Fitting a nanobody to a bacterial DUF4242 domain

The binder covers a surface of helices, strands and short loops on a bacterial DUF4242 domain-containing protein, where aromatic side chains lie among histidines and charged groups. Every structure and binding outcome here comes from computation, and none has been measured.

The target sequence is: MTQRIKLIWDFRGPDAKEIAEHHAIHLQEFAIREKLSRNEIDCEFGNDSHWMACMTVSEEEMIKVRDALRPHRGVMA

The starting nanobody is: QVQLVESGGGLVQPGGSLRLSCAASGSDSEIYPMGWYRQAPGEQRESVASMFFSGFPYYADSVKGRFTISRDNAKNTVALQMNSLKPEDTAVYYCHALDRGSDGIESYWGQGTQVTVSS

Co-folded model of the target and the binder:
């Protein structure tokens, strides 16, 4: 069974949305530079002071992203 | 708590260069991006450049090839070498860092340093 893992960066505070959106851009640049092809990147709303940047990756690519970019948490996608 | 101290701003003619520096204190000194944002009057704040501890830089399209970011992880400092400056680079430049808290990543900002590129 092929697993995909959603890696999550939790951003908190009054500028959380702005920072999460910029982090998503960093994730896209990393994926391009590292030639990752099996990923999805998005931002998710939590509440007024909590936004998430998310990168859903294959199991094959997960370790590279995790070790380089150090997400806060990961969940099964 | 993380404190960020910027230096190196100023007035420069078009085509000139400036080097910004930012030192972080109170950080755990691991692996959070440090970088630079800027805001011109009446504009939204925009990311200029940032560096992950892995050495991977990000640059806004408007500064690629002209600006170079570097980081000294041992000293928790980040620098921005700004070459070939243009009037549209005029802005307050803010150092920015992310630090991991117990329930998420927190954002920290410097006070800002003015960069003015005048014709």
């Amino acid at each position: 069974m092929t697993q995909r893992i959603k890696l999550i960066w939790d951003f908190r505070g009054p500028d959380a949305k702005e920072i999460a959106e910029h982090h998503a851009i960093h994730l896209q640049e990393f994926a391009i530079r590292e030639k990752l092809s099996r990923n999805e990147i998005d931002c998710e709303f939590g509440n007024d002071s909590h936004w998430m940047a998310c990168m859903t990756v294959s199991e094959e690519e997960m370790i590279k992203v995790r070790d380089a970019l150090r997400p806060h948490r990961g969940v099964m996608a | 708590q993380v404190q960020l101290v910027e230096s190196g701003g100023g007035l420069v003619q078009p085509g000139g260069s400036l080097r910004l520096s930012c030192a972080a204190s109170g950080s755990d000194s691991e692996i959070y991006p440090m970088g630079w944002y800027r805001q011109a009057p009446g504009e939204q704040r925009e990311s200029v450049a940032s560096m992950f501890f892995s050495g991977f830089p990000y640059y806004a399209d408007s500064v690629k090839g002209r600006f170079t970011i570097s980081r000294d992880n041992a000293k928790n400092t980040v620098a921005l070498q700004m070459n070939s400056l243009k009037p549209e680079d005029t802005a307050v430049y803010y150092c920015h860092a992310l630090d991991r808290g117990s329930d998420g990543i927190e954002s920290y900002w410097g006070q800002g340093t003015q960069v003015t590129v005048s014709s």

Residues are numbered sequentially along each chain, not by an antibody scheme. Each step edits the nanobody and is compared with the parent, the best design so far, which is initially the starting sequence.

Step 1. What follows from glycine in place of Glu30 in CDR1 and proline in place of Ile105 in CDR3?

Result: The pair is predicted to impair binding and is dropped. In the parent, Glu30 forms a salt bridge with target Arg70, while Ile105 pairs its backbone with target Asp10 and Arg12. The variant has no reliable pose, but glycine lacks the charge and proline the backbone NH, so either could be responsible.

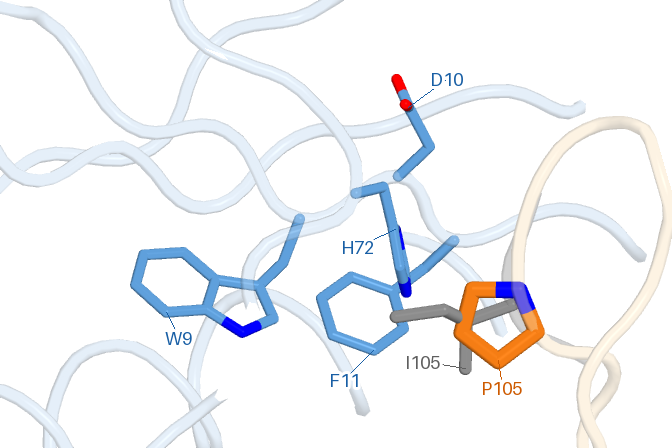
Proline at 105 near target Trp9, Asp10 and Phe11, with the old side chain gray, the new one orange and target residues blue. Dashes in these pictures mark polar contacts in a single prediction; the text counts only contacts that most of the models share.

Step 2. How does CDR2 take alanine in place of Pro57 and phenylalanine in place of Tyr58?

Result: Binding is predicted to improve, and this becomes the parent. Ala57 keeps the backbone hydrogen bond to target Arg33. Ring 58 stays against target His26 and Glu29 but trades Ile25 for Phe30 and Leu69, greasy neighbors that may suit a ring without a hydroxyl. Neither edit is tested alone.

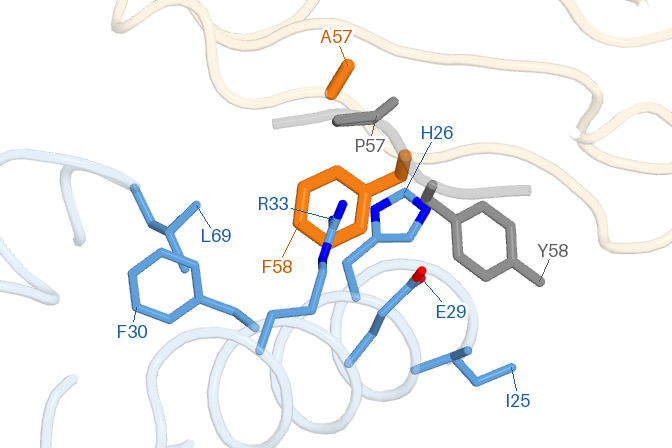
Phe58 and Ala57 beside target His26, Glu29, Phe30 and Arg33.

Step 3. What about methionine in place of Ile105?

Result: This edit is predicted to improve binding and is carried forward. Methionine retains the backbone pairing and the contact with target Phe11, and also reaches target Trp9. An unbranched, flexible chain probably settles more easily against these rings. Binder Arg100 also regains a hydrogen bond to the target's Arg70 backbone, lost in step 2.

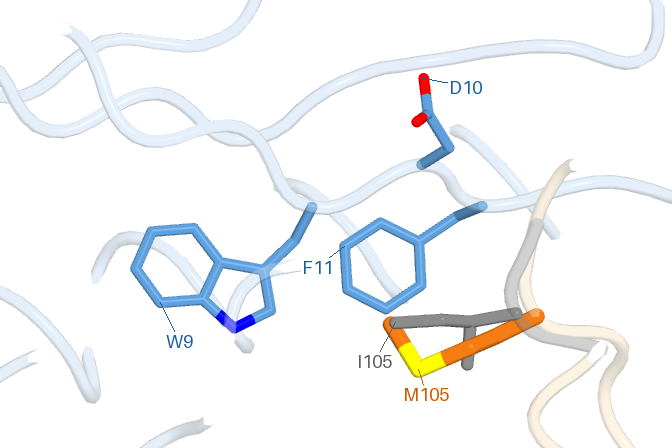
Met105 beside target Trp9, Asp10 and Phe11.

Step 4. What happens with tryptophan in place of Tyr59 in CDR2 and proline in place of Gly104 in CDR3?

Result: The edits are predicted to impair binding, so the parent stays. Both original residues only graze the target. Trp59 finds no lasting contact, while Pro104 presses on target Asp10, Phe11, Arg12 and His50. Binder Asp103 loses its backbone hydrogen bond to Arg12 and nears the like-charged Asp10, costs that may outweigh a new salt bridge from binder Glu106 to Arg12.

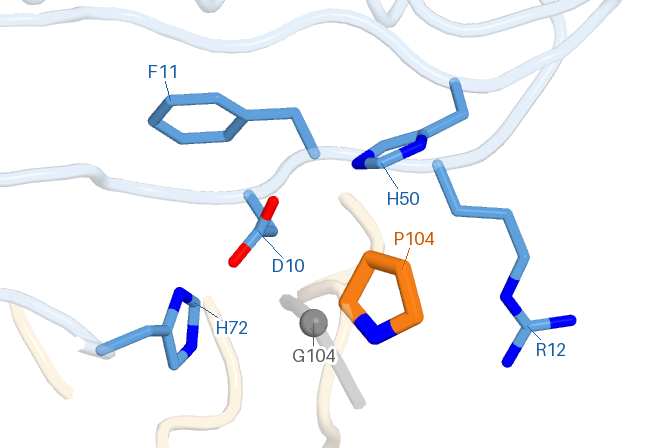
Pro104 beside target Asp10, Phe11, Arg12 and His50.

Step 5. And histidine in place of Phe56, with lysine in place of Ala57?

Result: These CDR2 edits are predicted to impair binding severely and are discarded. The parent's Phe56 rests on target Phe30, Glu34 and Ala68. No dependable pose emerges for the variant; histidine may be too polar for that patch, or lysine may be repelled by target Arg33.

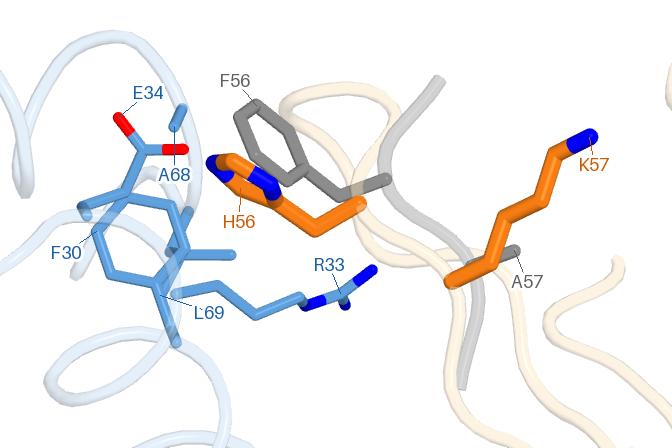
His56 and Lys57, overlaid on the parent's pose, near target Phe30, Arg33 and Glu34.

Step 6. How does leucine fare in place of Met105?

Result: It is predicted to leave binding about the same, and methionine stays. Leucine touches the same target rings, Trp9 and Phe11, and preserves the backbone pairing. The site seems to accept either hydrophobic chain.

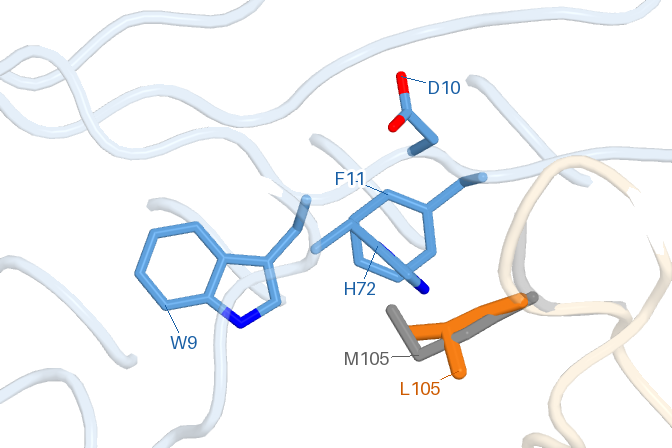
Leu105 beside target Trp9, Asp10 and Phe11.

Step 7. What comes of glycine in place of Phe53 and leucine in place of Phe58, both in CDR2?

Result: Together they are predicted to impair binding sharply, and neither is kept. In the parent, Phe53 only brushes target Arg70, whereas Phe58 lies along the target helix from His26 to Arg33. Losing that broad ring contact is a plausible cause, though the variant's pose is uncertain and glycine could also loosen the loop.

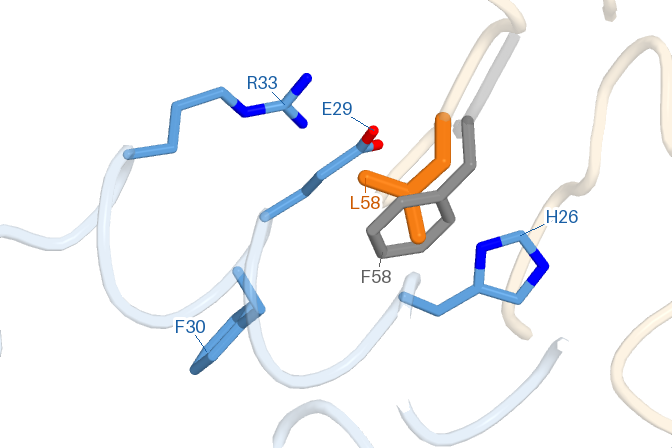
Leu58 near target His26, Glu29, Phe30 and Arg33.

Step 8. What is the effect of tyrosine in place of Phe52 in CDR2 and isoleucine in place of Gly104?

Result: Binding is predicted to be impaired, and the parent stands. Phe52 contacts target His23, His26 and Leu69; tyrosine adds hydrogen bonds to the histidines. Ile104 leans on target Asp10, Phe11 and Arg12. However, binder Asp103 again loses its bond to Arg12, and binder Arg100 its bond to the Pro71 backbone. Added contacts apparently do not repay the disturbance to CDR3.

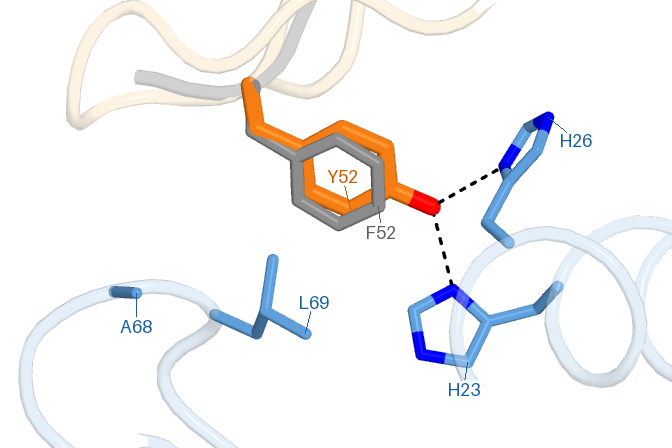
Tyr52 beside target His23, His26 and Leu69.

Step 9. What does phenylalanine do in place of Arg100 in CDR3?

Result: This single edit is predicted to impair binding greatly and is rejected. Arginine donates hydrogen bonds to the target backbone at Arg70 and Pro71. A phenyl ring cannot, which may be why the variant has no trustworthy pose.

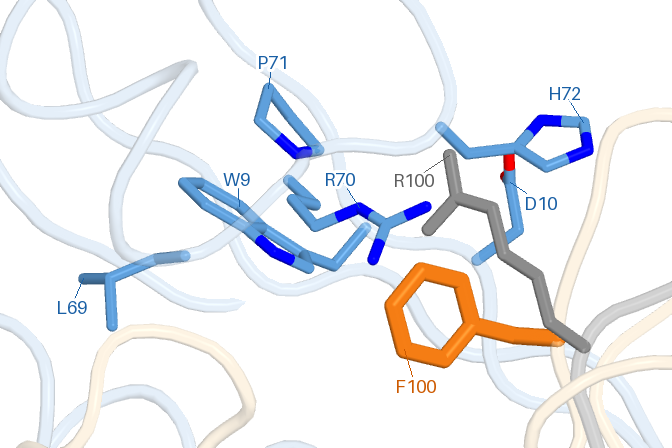
Phe100, overlaid on the parent's pose, near target Arg70, Pro71 and His72.

Step 10. How about asparagine in place of Ser102 and serine in place of Gly104, both in CDR3?

Result: The combination is predicted to impair binding and is set aside. Position 102 goes from no lasting contact to skimming target His72, and Ser104 meets target Asp10 and Arg12. Once more binder Asp103 loses its bond to Arg12, suggesting that this turn needs glycine's backbone freedom.

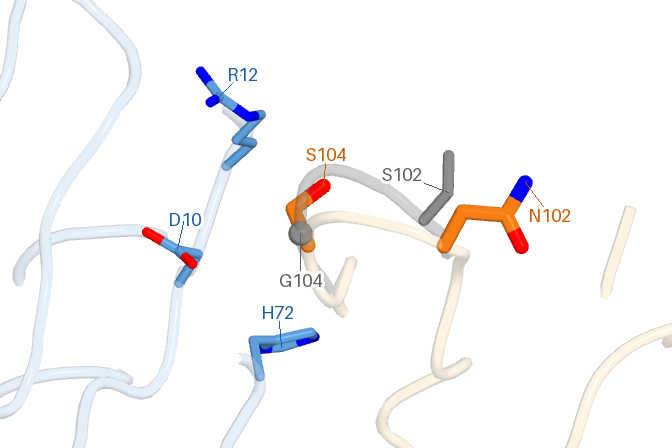
Ser104 and Asn102 near target Asp10, Arg12 and His72.

Step 11. What follows from lysine in place of Glu30 and tyrosine in place of Leu98 in CDR3?

Result: The pair is predicted to impair binding heavily, leaving the parent unchanged. Lysine would put a positive charge where glutamate pairs with target Arg70, and tyrosine may crowd the space leucine fills against target Phe11 and Ile19. Without a credible pose, both remain guesses.

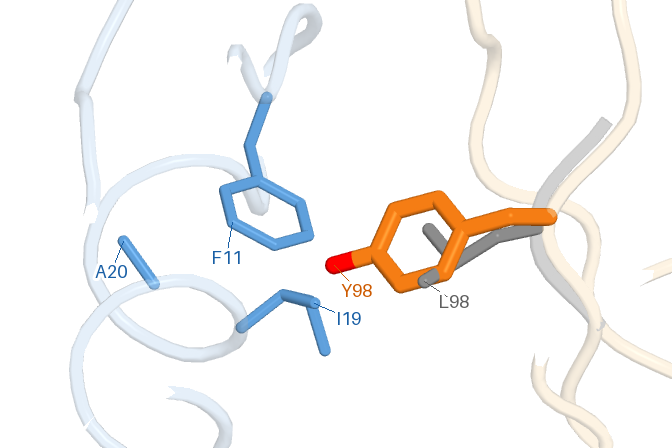
Tyr98, overlaid on the parent's pose, near target Phe11, Ile19 and Ala20.

Step 12. What of tyrosine in place of Phe56 and threonine in place of Gly101 in CDR3?

Result: These edits are predicted to improve binding, and both pass into the parent. Tyr56 keeps the ring contacts with target Phe30, Glu34 and Ala68, adds Arg33, and hydrogen-bonds to Glu34. A hydroxyl seems well suited to this charged rim. Position 101, formerly just grazing target His72, now bonds to it through its backbone. Either edit could account for the gain.

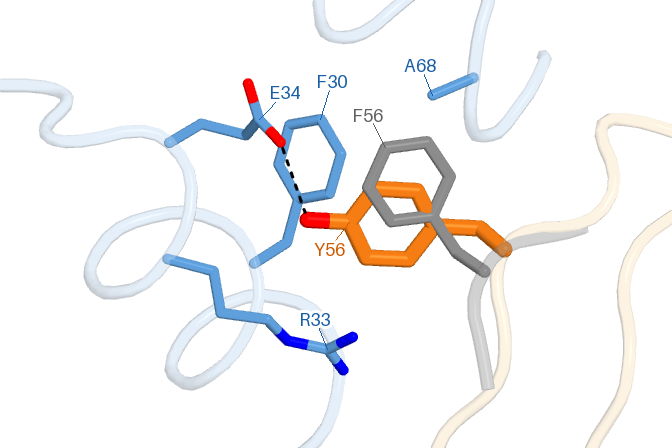
Tyr56 beside target Phe30, Arg33, Glu34 and Ala68.

Step 13. How does CDR3 respond to tyrosine in place of Arg100 and threonine in place of Ser107?

Result: Binding is predicted to be badly impaired, and the edits are dropped. Tyrosine keeps the hydrogen bond to the target's Arg70 backbone but not to Pro71. Thr107, where serine had little contact, gains backbone pairing with target Arg12. Meanwhile the binder loses its Glu30 salt bridge and Thr101's bond to target His72. With step 9, this suggests that a ring substitutes poorly for arginine.

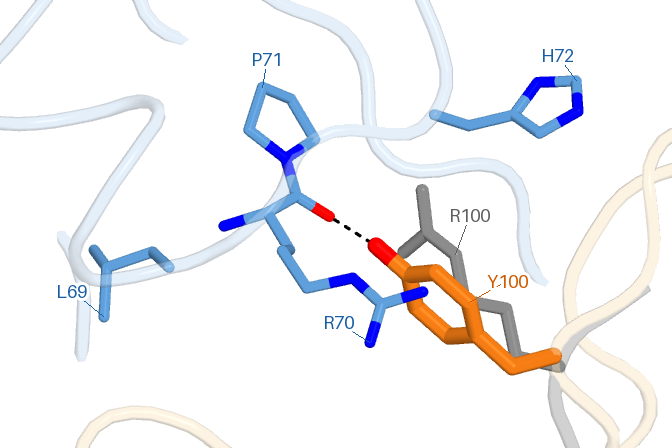
Tyr100 beside target Arg70, Pro71 and His72.

Step 14. What happens with leucine in place of Phe52 and tyrosine in place of Ser107?

Result: They are predicted to impair binding severely and are not retained. The parent's Phe52 rests on target His23 and Leu69, and Ser107 lightly touches target Arg12, Asp15 and Ile19. Tyrosine might be too bulky there, but the variant's pose is too uncertain to tell.

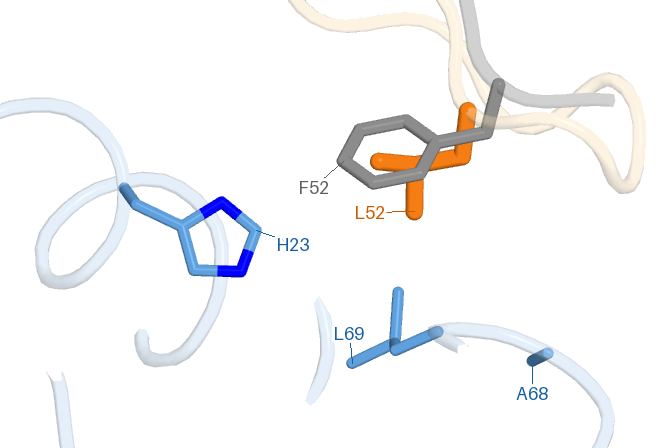
Leu52 near target His23, Ala68 and Leu69.

Step 15. What does glutamate do in place of Pro33 in CDR1?

Result: It is predicted to improve binding and joins the parent. Proline makes no lasting contact, and glutamate only brushes target His23 and His26. The larger change is next door: binder Tyr32 now hydrogen-bonds to target Trp9 and lies against His23 and Leu69, although binder Ser54 loses its hold on Ala68. Removing proline may free the loop to present that ring.

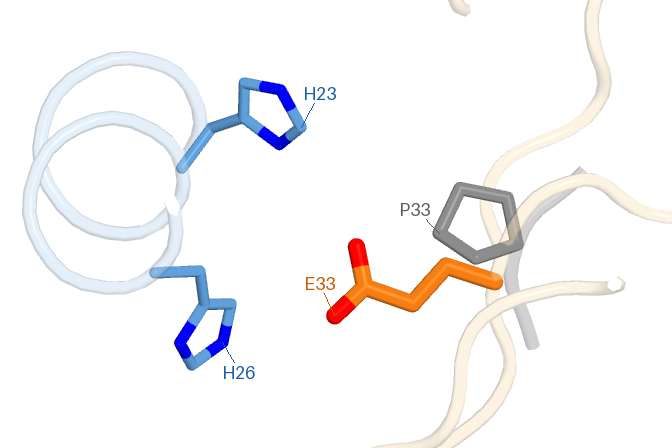
Glu33 near target His23 and His26.

Step 16. What comes of leucine in place of Phe52 together with tryptophan in place of Phe53?

Result: This pair is predicted to improve binding and becomes the parent. Leu52 gives up target His23 and largely withdraws from Leu69, while Trp53 spans Leu69 and Arg70, where phenylalanine met only Arg70. The wider ring plausibly takes over some of the packing. Leucine at 52 is thus tolerated here, unlike in step 14, though both its partner edit and the parent differ.

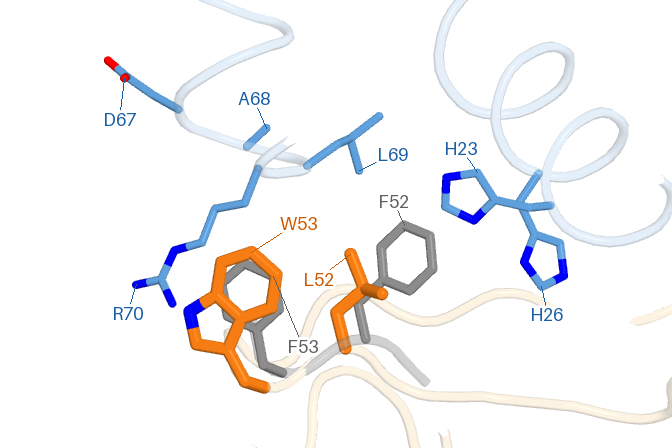
Trp53 and Leu52 near target His23, Ala68, Leu69 and Arg70.

Step 17. How does serine fare in place of Tyr32 in CDR1?

Result: The edit is predicted to impair binding, so tyrosine stays. Tyr32 hydrogen-bonds to target Trp9 and the Leu69 backbone while resting on His23 and Leu69. Serine keeps a hydroxyl but is evidently too short to reach them. Binder Trp53 also loses its contacts.

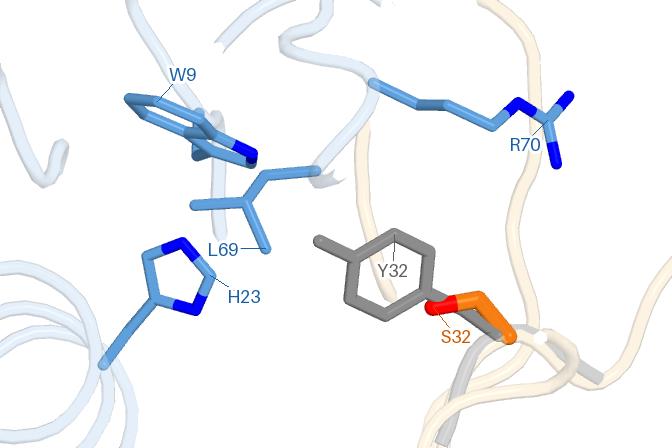
Ser32 near target Trp9, His23, Leu69 and Arg70.

Step 18. And glycine in place of Tyr32, with serine in place of Gly104?

Result: Binding is predicted to be strongly impaired, and the parent holds. Gly32 loses all of tyrosine's contacts. Ser104 touches target Arg12 and bonds to His72 through its backbone, but binder Asp103 again lets go of Arg12. The damage at both loops probably adds up.

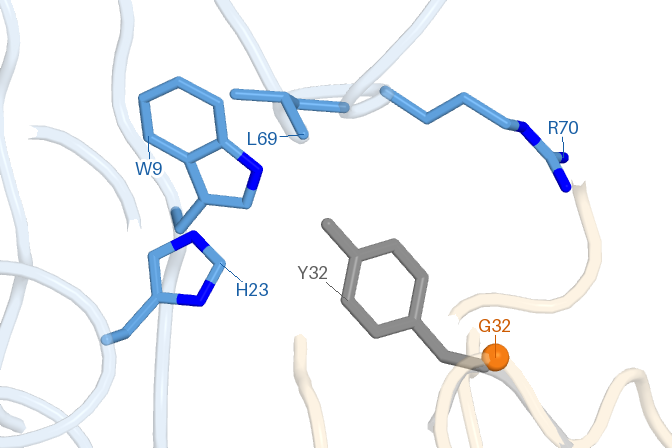
Gly32 near target Trp9, His23, Leu69 and Arg70.

The best design is that of step 16, which carries the edits of steps 2, 3, 12, 15 and 16. It has a confidently modelled interface, in which Glu33 hydrogen-bonds to target His26, and is predicted to bind far better than the start.

Its sequence is: QVQLVESGGGLVQPGGSLRLSCAASGSDSEIYEMGWYRQAPGEQRESVASMLWSGYAFYADSVKGRFTISRDNAKNTVALQMNSLKPEDTAVYYCHALDRTSDGMESYWGQGTQVTVSS

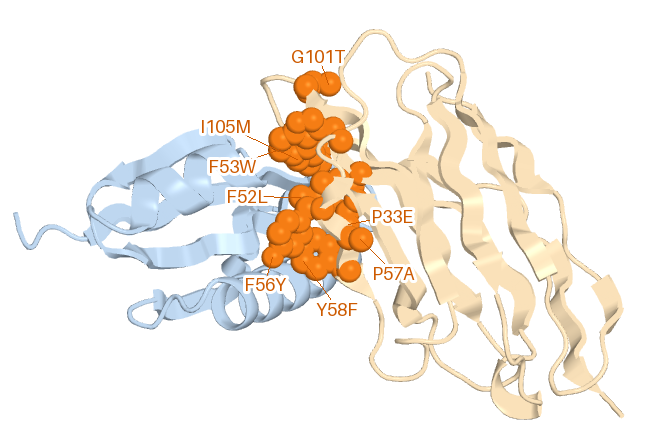
The final complex, with the target pale blue, the binder pale orange and side chains that differ from the start as orange spheres.

For this target, the predictions favor aromatic cover: binder Tyr32 between target Trp9, His23 and Leu69, Trp53 over Leu69 and Arg70, Tyr56 at Phe30, Arg33 and Glu34, and Phe58 along His26 and Glu29. Around target Arg70, they favor the binder's acidic Glu30 and hydrogen-bonding Arg100. At binder position 33 they prefer glutamate to proline. Along the target strand, they favor methionine or leucine at binder 105, with its backbone free to pair, and glycine at 104. Framework contacts with target Asp15, Glu18, Ile19 and His22 persist but go untested.

The clearest things to avoid are shrinking binder Tyr32 and putting a ring at 100. On evidence from paired edits only, the predictions also disfavor replacing Gly104, removing the acid at 30, proline at 105, and giving up the phenyl rings at 56 and 58.